Antibody changes at the surface of a DUF4176 protein

The starting design is an antibody Fv modelled against a DUF4176 domain-containing protein from Coriobacteriales, with its VH and VL loops spread over a target loop and a neighbouring helical surface. Nothing here was measured for binding: every structure and outcome is a computer prediction.

Target: MLTTEQWLPLGSVVHLAGSDDLVTIFGYMQQDISTGLVWDYFGLVHPVGFTEPGNDIMFDRDSIDGVMYLGYQDFTWEHMNDLLRKTEPSYLEAKRDAAARASGDGVRTTGKRAR

Starting design: VH: QVQLPESGPRLVKPSETLSLTCSVSGESIISGNHIWTWIRQHPGKGLEWIGNIYTGGNTDYSPSLKTRLTISIDTSKNQFYLRLNSATAADTAVYYCARKGALDQFFPWLGRAMDVWGQGTTVTVSS VL: DIVMTQSPLSLPVTPGEPASISCRSSQSLVVLEDSDALDWYLQKPGQSPQLLIYLASNRFSGVPDRFSGSGSGTYFTLKISRVEAEDVGVYYCMQGYRYPPTFGQGTKVEIK

Computed backbone of the complex, before any changes:
Amino acid sequence: MLTTEQWLPLGSVVHLAGSDDLVTIFGYMQQDISTGLVWDYFGLVHPVGFTEPGNDIMFDRDSIDGVMYLGYQDFTWEHMNDLLRKTEPSYLEAKRDAAARASGDGVRTTGKRAR
Amino acid sequence: QVQLPESGPRLVKPSETLSLTCSVSGESIISGNHIWTWIRQHPGKGLEWIGNIYTGGNTDYSPSLKTRLTISIDTSKNQFYLRLNSATAADTAVYYCARKGALDQFFPWLGRAMDVWGQGTTVTVSS
Amino acid sequence: DIVMTQSPLSLPVTPGEPASISCRSSQSLVVLEDSDALDWYLQKPGQSPQLLIYLASNRFSGVPDRFSGSGSGTYFTLKISRVEAEDVGVYYCMQGYRYPPTFGQGTKVEIK
């Protein structure tokens, strides 16, 4: 699956499993400050985009079941992608730690987006 | 101007509950990309992280204190709280609240550090 | 828990001299190439701690450039190129790599 191994360019449009919505990607490796959980992507619902605070969506790569559009790619994207790949081992460790602490408190959260 | 004054009883009897309030002034407790933290310093000793709270109420606790520890938040009052049950003399310390801010410009989760500290409040646990 | 060990624990200095404090972690703190989850704090006498250095080598806003941090993996150094009287206090390293965050024992810098 394209969505499980590679980071998608900013502005890519994806379909999320179990949702009717398409999402445009605007950020990476985000921590939801309300829960402490860490998510692969930050995005906004296509085509409306930002409508009000709190309408953003955070989700993981494994929630993507289709890529509708690949965002703009240039040398600055190549540098960003290299940075994402280099930090990924530590990021995944931090992500697993955050999920484990949340489960240990008896509150489970899924890779479900904030809406 | 962000300030984090701590308040609460300065003397606590053994077996009672140590309770403190951190009042956030100069900014909204929910408006930034911040994690709200309690730290203590025992007499003549170093710093010990107690725990932190996220704006939605989730917490991370020091394993050594977890069974006695509750941290809570009231966003409408711009405050967060420390409650430590069954106090003993070993809990005598200066207690600080602190703001853990995102300082890395590319990955905010990566470079968080305690960039604002309260003035500290001394709590003595003694009979 | 990750154990943080500082050396020396006491560091008498003369103003104008350089100072160096080391911090060793019981496991690697590397998060990204040239970025380690290691912070330095200063607690001046009678004051709360203040942030000096984050991610091993980045000076926090307002910190004088005589302070520098270096190191990677398990060994880190805070240097003061020319100590001033206002630099006295206790210096702490702290790891933010894994919960629980842990501090070194502190290094007391004082005028001899």

Numbering is sequential along each chain rather than following an antibody scheme. Binder residues carry VH or VL, and the rest are the target's.

CDR-H2 lies along the target loop from Ile33 to Thr35 and reaches Arg101. The aromatic residues of CDR-H3 cover Met29, Leu83, Thr87, Tyr91 and Ala94, while CDR-L1 and CDR-L3 meet the helical residues Lys86, Ser90 and Glu93. Each mutant is made from the running best, initially this design, and compared with it.

What does VH Gly57Ser/Trp109Tyr with VL Tyr97Arg do? VH Gly57 grazes Ser34, VH Trp109 packs against Met29, Tyr91 and Ala94, and VL Tyr97 hydrogen-bonds to Glu93.

Prediction: The mutant is predicted to weaken binding and is set aside. VH Tyr109 keeps the packing and adds a hydrogen bond to Thr87, and VL Arg97 forms a salt bridge with Glu93. However, VH Ile35 leaves Ile33 and VH Phe106 leaves Leu83, which may outweigh the polar gains.

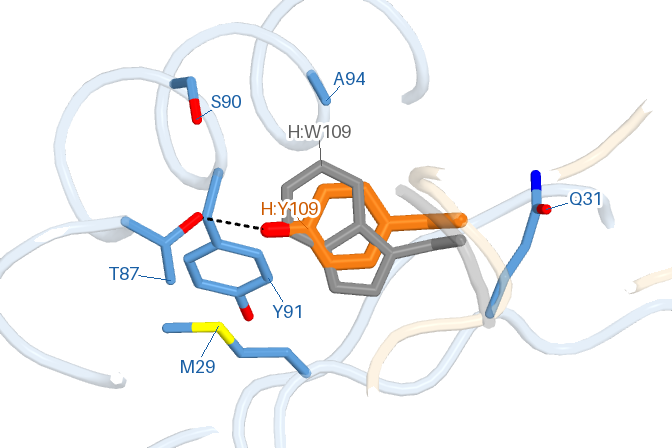
VH Trp109Tyr near Met29, Thr87 and Tyr91, with the old side chain gray, the new one orange and target residues blue. In every panel, a dashed line is a polar contact in that particular model; a bond that most other predictions lack is treated as absent in the text.

How does VH Ile35Phe/Tyr54Glu/Phe107Met fare? VH Ile35 touches Ile33, VH Tyr54 lies across Ile33 to Gly36, and VH Phe107 meets Met29, Leu83 and Thr87.

Prediction: Predicted affinity falls sharply, and no reliable pose emerges. Replacing a broad ring with a charged side chain could strip packing from the target loop, though the other changes may contribute.

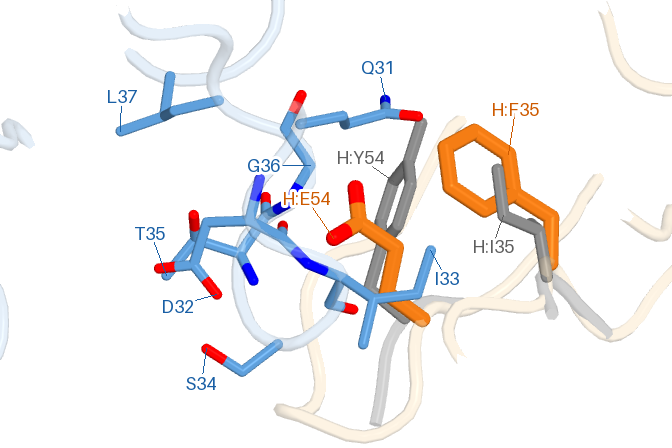
VH Tyr54Glu/Ile35Phe laid onto the earlier pose, beside Ile33 to Gly36.

What about VH Thr55Val/Gly56Ser/Asn58Glu? VH Thr55 and VH Gly56 make backbone-to-backbone hydrogen bonds with Ile33 and Ser34 respectively, and VH Asn58 bonds to the backbone of Thr35.

Prediction: Predicted affinity is much lower, with the binder's placement uncertain. Backbone pairing depends on loop shape, which may rely on glycine's flexibility, and glutamate lacks asparagine's hydrogen-bond donor.

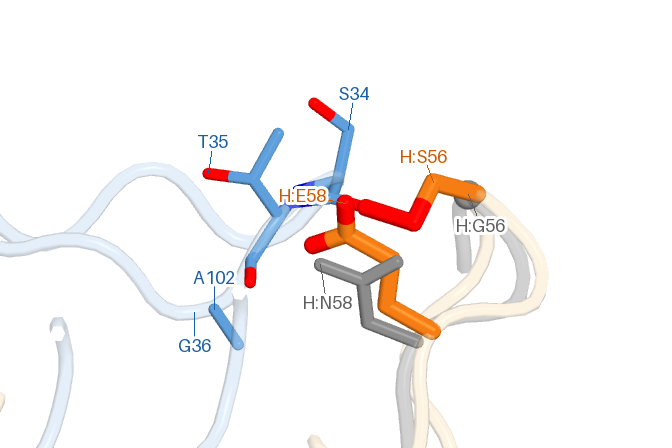
VH Asn58Glu/Gly56Ser near Ser34, Thr35 and Gly36.

What follows from VH Trp109Phe with VL Arg98Lys? The tryptophan sits against Met29, Tyr91 and Ala94, and the arginine forms a salt bridge with Glu93.

Prediction: Predicted affinity is about the same, so the starting design stays. Phenylalanine keeps that packing and adds Gln31, while lysine preserves the salt bridge. VH Phe106 loses Leu83 and VH Phe107 loses Thr87, but retaining a ring and a positive charge seems to be enough.

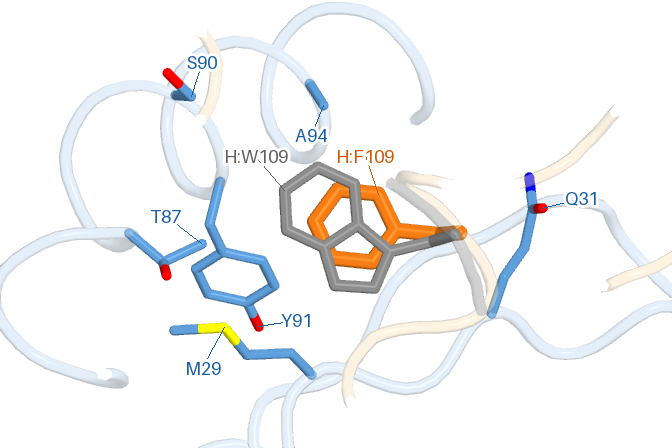
VH Trp109Phe among Met29, Gln31, Tyr91 and Ala94.

What is the effect of VH Ile35Leu/Tyr54Gly with VL Leu32Tyr/Tyr99Asp? The VH pair covers the loop around Ile33, VL Leu32 rests on Leu83, Lys86 and Thr87, and VL Tyr99 lies against Arg101.

Prediction: This combination is predicted to weaken binding greatly, and it yields no trustworthy pose. Removing rings from separate parts of the interface is a plausible cause, as is crowding by the new tyrosine.

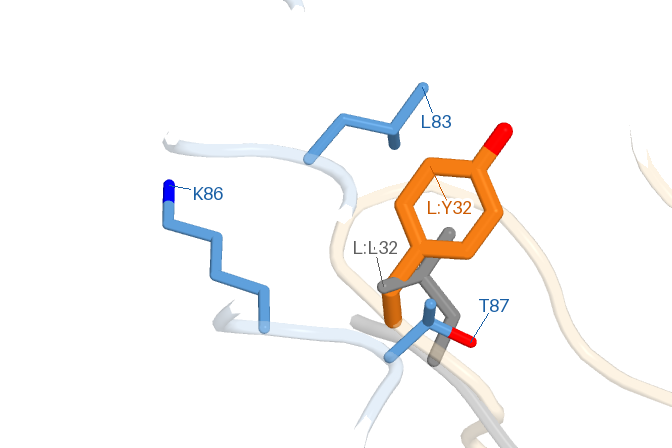
VL Leu32Tyr beside Leu83, Lys86 and Thr87.

How does VH His34Asn/Pro108Asn with VL Leu32Val compare? VH His34 only brushes Ile33, VH Pro108 has no stable contact, and VL Leu32 packs against Leu83, Lys86 and Thr87.

Prediction: Predicted affinity rises, and this becomes the running best. VH Asn108 packs against Gln30 and Gln31, hydrogen-bonding to the former and to the backbone of the latter. VH Trp109 gains Thr87, although VL Val32 keeps only Thr87 and VH Ile35 loses Ile33. An amide can donate bonds that proline cannot, a likely benefit, though the changes are not tested separately.

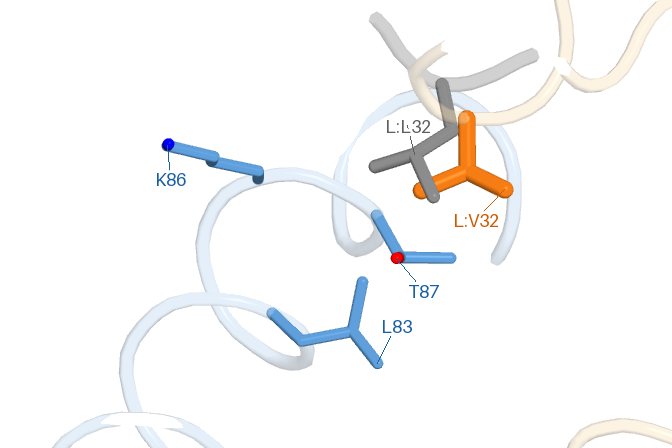
VL Leu32Val next to Leu83, Lys86 and Thr87.

What happens with VH Asp60Tyr/Trp109Ile/Arg112His? VH Asp60 forms a salt bridge with Arg101, and VH Arg112 hydrogen-bonds to Gln31. VH Trp109 now bonds to the Met29 backbone and packs against Met29, Val38, Thr87, Ser90, Tyr91 and Ala94.

Prediction: Predicted affinity drops steeply, and the complex cannot be modelled with confidence. Losing both a charge pair and a well-surrounded ring probably removes too much support.

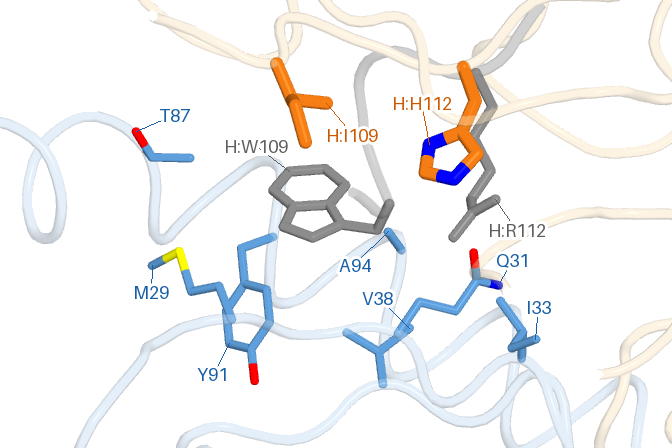
VH Trp109Ile/Arg112His laid onto the earlier pose, near Met29, Gln31 and Tyr91.

What comes of VH Phe106Tyr with VL Val31Ile? The phenylalanine touches Met80 and Leu83, and the valine's backbone hydrogen-bonds to Ser90.

Prediction: Predicted affinity is essentially unchanged, and the running best stands. VL Ile31 keeps the backbone bond and adds packing against Ser90. VH Tyr106 retains only Leu83, and VH Asn108 loses its bond to Gln30, so gains and losses may cancel.

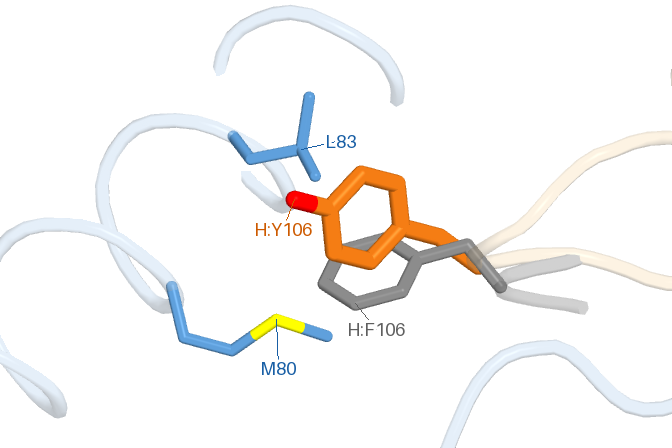
VH Phe106Tyr beside Met80 and Leu83.

How does VH Trp109Phe do alongside VL Ser35Ile? The tryptophan fills the patch around Met29 and Tyr91 and bonds to the Met29 backbone, while the serine makes no lasting contact.

Prediction: The pair is predicted to strengthen binding and is carried forward. VH Phe109 gives up that bond and Ser90 but keeps its other packing, and VL Ile35 stays off the target. VH Leu110 gains Ala94, VL Tyr97 gains Ser90 and the VL Tyr99 backbone bonds to Asp97, while VH Phe107 and VH Asn108 shed some packing. The smaller ring may let neighbours settle closer, but it brought no gain with VL Arg98Lys, so context seems to matter.

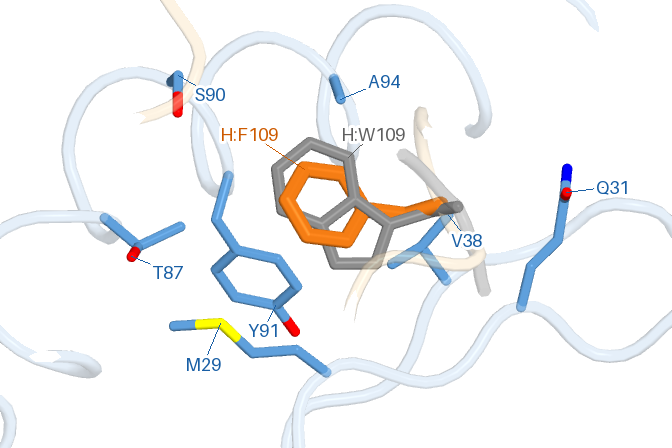
VH Trp109Phe with Met29, Val38, Thr87, Tyr91 and Ala94.

What does VH Phe106Ile/Phe107Trp/Leu110Met with VL Arg98Pro bring? VH Phe106 covers Met80, Leu83 and Leu84, VH Phe107 touches Thr87, VH Leu110 touches Ala94, and VL Arg98 pairs with Glu93.

Prediction: Predicted affinity is lower, and the changes are dropped. VH Trp107 spreads over Met29, Leu83, Leu84 and Thr87, but VH Ile106 merely skims Tyr28, and VH Met110 and VL Pro98 make no steady contact. VL Tyr97 also lets go of Glu93. Losing the hold on that glutamate may cost more than the larger ring and a salt bridge from VL Glu33 to Lys86 return.

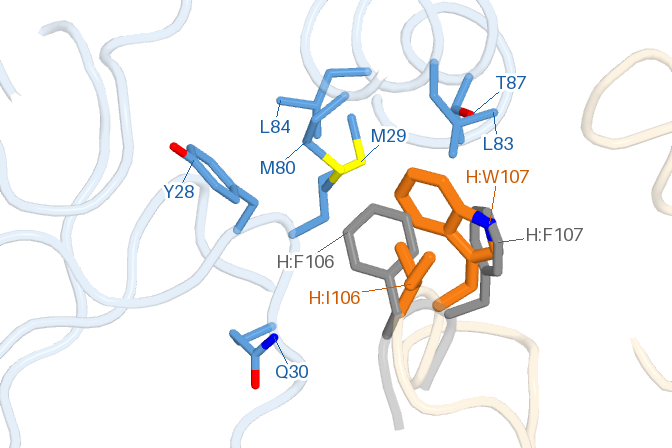
VH Phe107Trp/Phe106Ile near Met29, Met80, Leu83 and Leu84.

Where does VH Asn33Ser/Phe109Tyr lead? The asparagine lightly touches Ile33, and the phenylalanine nestles among Met29, Val38, Thr87, Tyr91 and Ala94.

Prediction: Predicted affinity falls a long way, and the pose shifts. VH Tyr109 now bonds to and packs against Lys86, VH Ser33 bonds to Gln6, and VH Thr55 loses a bond to the Ile33 backbone. The hydroxyl may be awkward in this largely nonpolar patch, but tyrosine stayed there in an earlier mutant, so it is not a sufficient explanation.

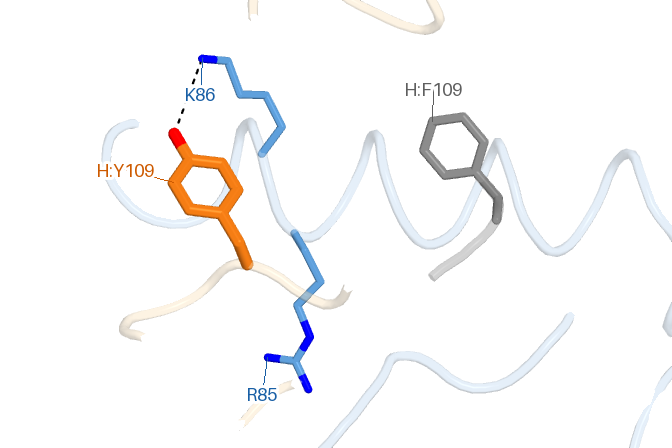
VH Phe109Tyr near Arg85 and Lys86, with the old binder laid onto the new pose.

What results from VH Asn34Leu/Thr55Met with VL Tyr99Ile? VH Asn34 grazes Ile33, and VH Thr55 holds it through packing and hydrogen bonds. VL Tyr99 rests against Arg101, its backbone bonded to Asp97.

Prediction: A large fall in affinity is predicted, with no dependable pose. Methionine lacks threonine's hydroxyl and isoleucine offers Arg101 no flat ring, either of which could matter.

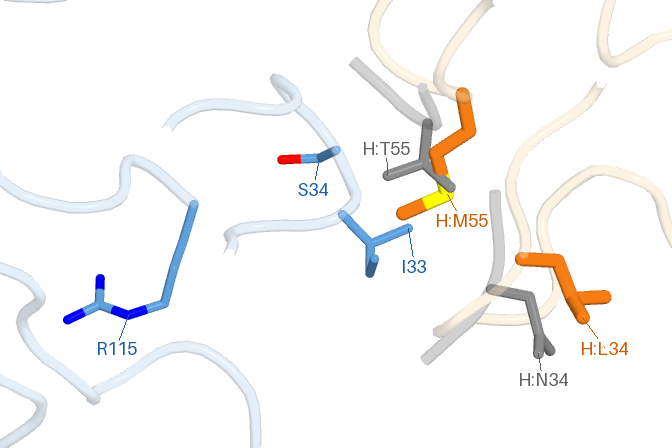
VH Thr55Met/Asn34Leu near Ile33 and Ser34.

What about VH Ile30Glu/Asn33Phe/Tyr54Asn/Asn58Met? VH Ile30 has no persistent contact and VH Asn33 skims Ile33, whereas VH Tyr54 spans Ile33 to Gly36 and VH Asn58 bonds to the Thr35 backbone.

Prediction: Predicted affinity is far lower, and the binding position is unresolved. Giving up the ring and the amide at their CDR-H2 sites probably loosens the grip on the target loop.

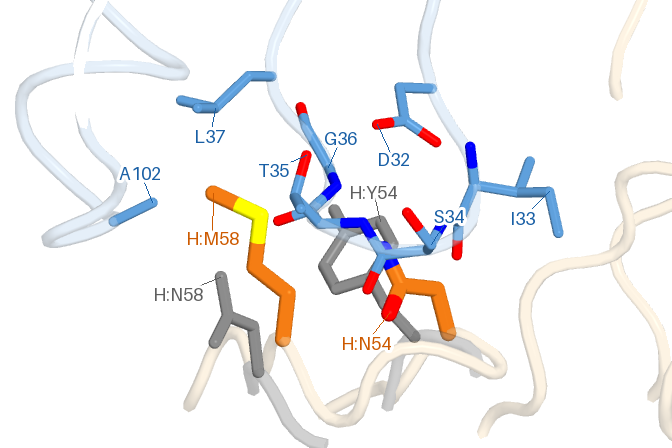
VH Tyr54Asn/Asn58Met laid onto the earlier pose, along Ile33 to Gly36.

How does VH Asp60Glu/Phe109Trp with VL Val31His turn out? VH Asp60 pairs with Arg101, VH Phe109 occupies the patch around Met29 and Tyr91, and the VL Val31 backbone bonds to Ser90.

Prediction: These changes are predicted to weaken binding markedly. Yet VH Glu60 keeps the salt bridge, VH Trp109 regains its bond to Met29, and VL His31 bonds to Ser90. VH Thr55 loses part of its hold on Ile33 and VH Leu110 leaves Ala94, but other contacts form, and the size of the drop remains unexplained.

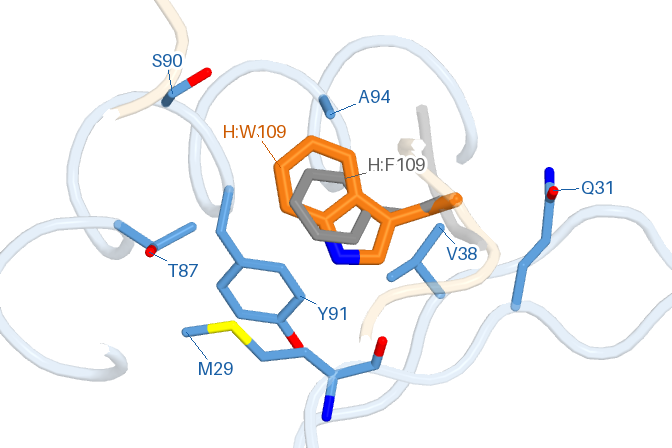
VH Phe109Trp amid Met29, Ser90, Tyr91 and Ala94.

What does VH Asn34Val/Tyr54His/Thr55Ser do? VH Asn34 sits at the edge of Ile33, VH Tyr54 covers Ile33 to Gly36, and VH Thr55 packs against and bonds to Ile33.

Prediction: Predicted affinity falls heavily, without a credible pose. Histidine keeps a ring and serine a hydroxyl, so exact size and shape may matter here, although the valine could share responsibility.

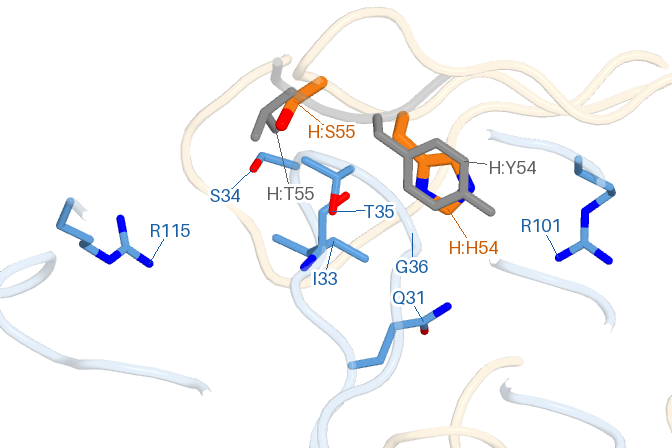
VH Tyr54His/Thr55Ser beside Ile33, Ser34, Thr35 and Gly36.

What is the effect of VH Asn34Asp/Gly56Leu/Asn58Gly with VL Val30Pro? VH Asn34 and VL Val30 only brush Ile33 and Ser90 respectively. VH Gly56 pairs with the Ser34 backbone, and VH Asn58 bonds to that of Thr35.

Prediction: Much lower affinity is predicted, and the pose is again in doubt. Adding bulk at the glycine while removing the nearby amide probably disturbs the backbone pairing.

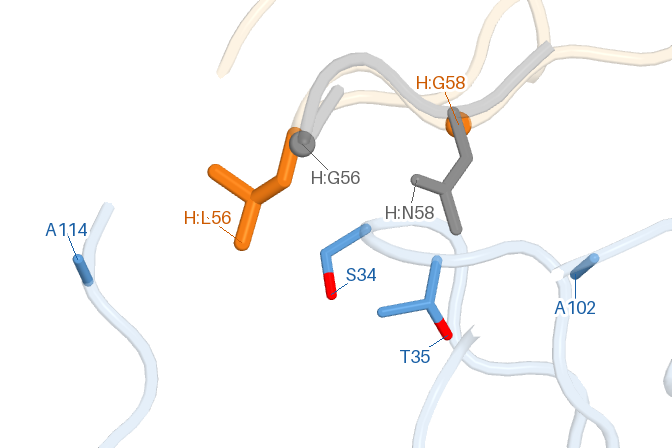
VH Asn58Gly/Gly56Leu laid onto the earlier pose, near Ser34 and Thr35.

How does VH Gly101Ser/Gly111Thr with VL Val30Leu/Ala56Gly fare? VL Val30 grazes Ser90, and the others have no regular contact with the target.

Prediction: Predicted affinity is higher, making this the running best. The new residues add no contacts themselves. Elsewhere, VH Ile35 regains Ile33, VH Phe106 reaches Met29 and VL Glu33 pairs with Lys86, while VH Phe107 loses Thr87, VH Leu110 loses Ala94 and VH Arg112 loses Gln31. Replacing glycines may stiffen CDR-H3, but the contacts do not establish a cause.

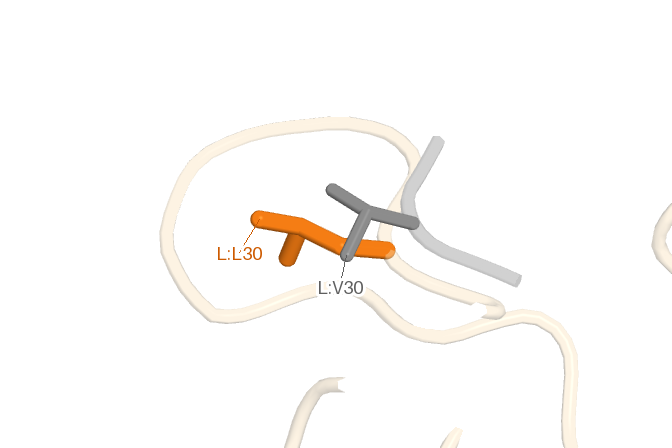
VL Val30Leu, with no target residue close enough to draw.

That mutant is the best overall, with a confidently modelled interface and a predicted affinity far higher than at the start. It carries VH His34Asn/Gly101Ser/Pro108Asn/Trp109Phe/Gly111Thr and VL Val30Leu/Leu32Val/Ser35Ile/Ala56Gly.

Final design: VH: QVQLPESGPRLVKPSETLSLTCSVSGESIISGNNIWTWIRQHPGKGLEWIGNIYTGGNTDYSPSLKTRLTISIDTSKNQFYLRLNSATAADTAVYYCARKSALDQFFNFLTRAMDVWGQGTTVTVSS VL: DIVMTQSPLSLPVTPGEPASISCRSSQSLLVVEDIDALDWYLQKPGQSPQLLIYLGSNRFSGVPDRFSGSGSGTYFTLKISRVEAEDVGVYYCMQGYRYPPTFGQGTKVEIK

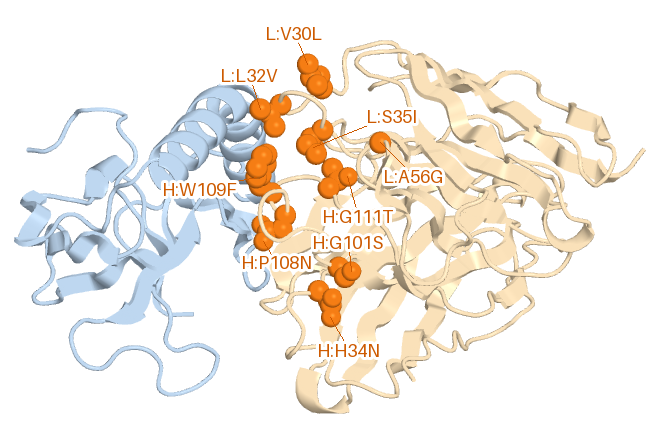
The final complex, with the target pale blue, the binder pale orange and side chains that differ from the start as orange spheres.

What does this target want from a binder? The predictions favor keeping VH Tyr54, Thr55, Gly56 and Asn58, which offer the target's Ile33 loop a broad ring and closely matched hydrogen bonds. Every mutant altering any of them loses its confident pose, though always alongside other changes.

They also favor aromatic rings at VH 106 and 109, against the Leu83 and Met29/Tyr91 patches, with phenylalanine at both in the best design. An amide at VH 108 suits Gln30 and Gln31, and a modest aliphatic side chain at VL 32 suits Thr87. Around these, the best design places acids at VH 60 and VL 33 for Arg101 and Lys86, a positive charge at VL 98 with VL Tyr97 for Glu93, and VL Tyr99 against Arg101.

The predictions argue against reshaping the CDR-H2 contacts, stripping out well-packed rings, or assuming that an extra polar bond is a gain. Changes just outside the contact surface appear worth exploring.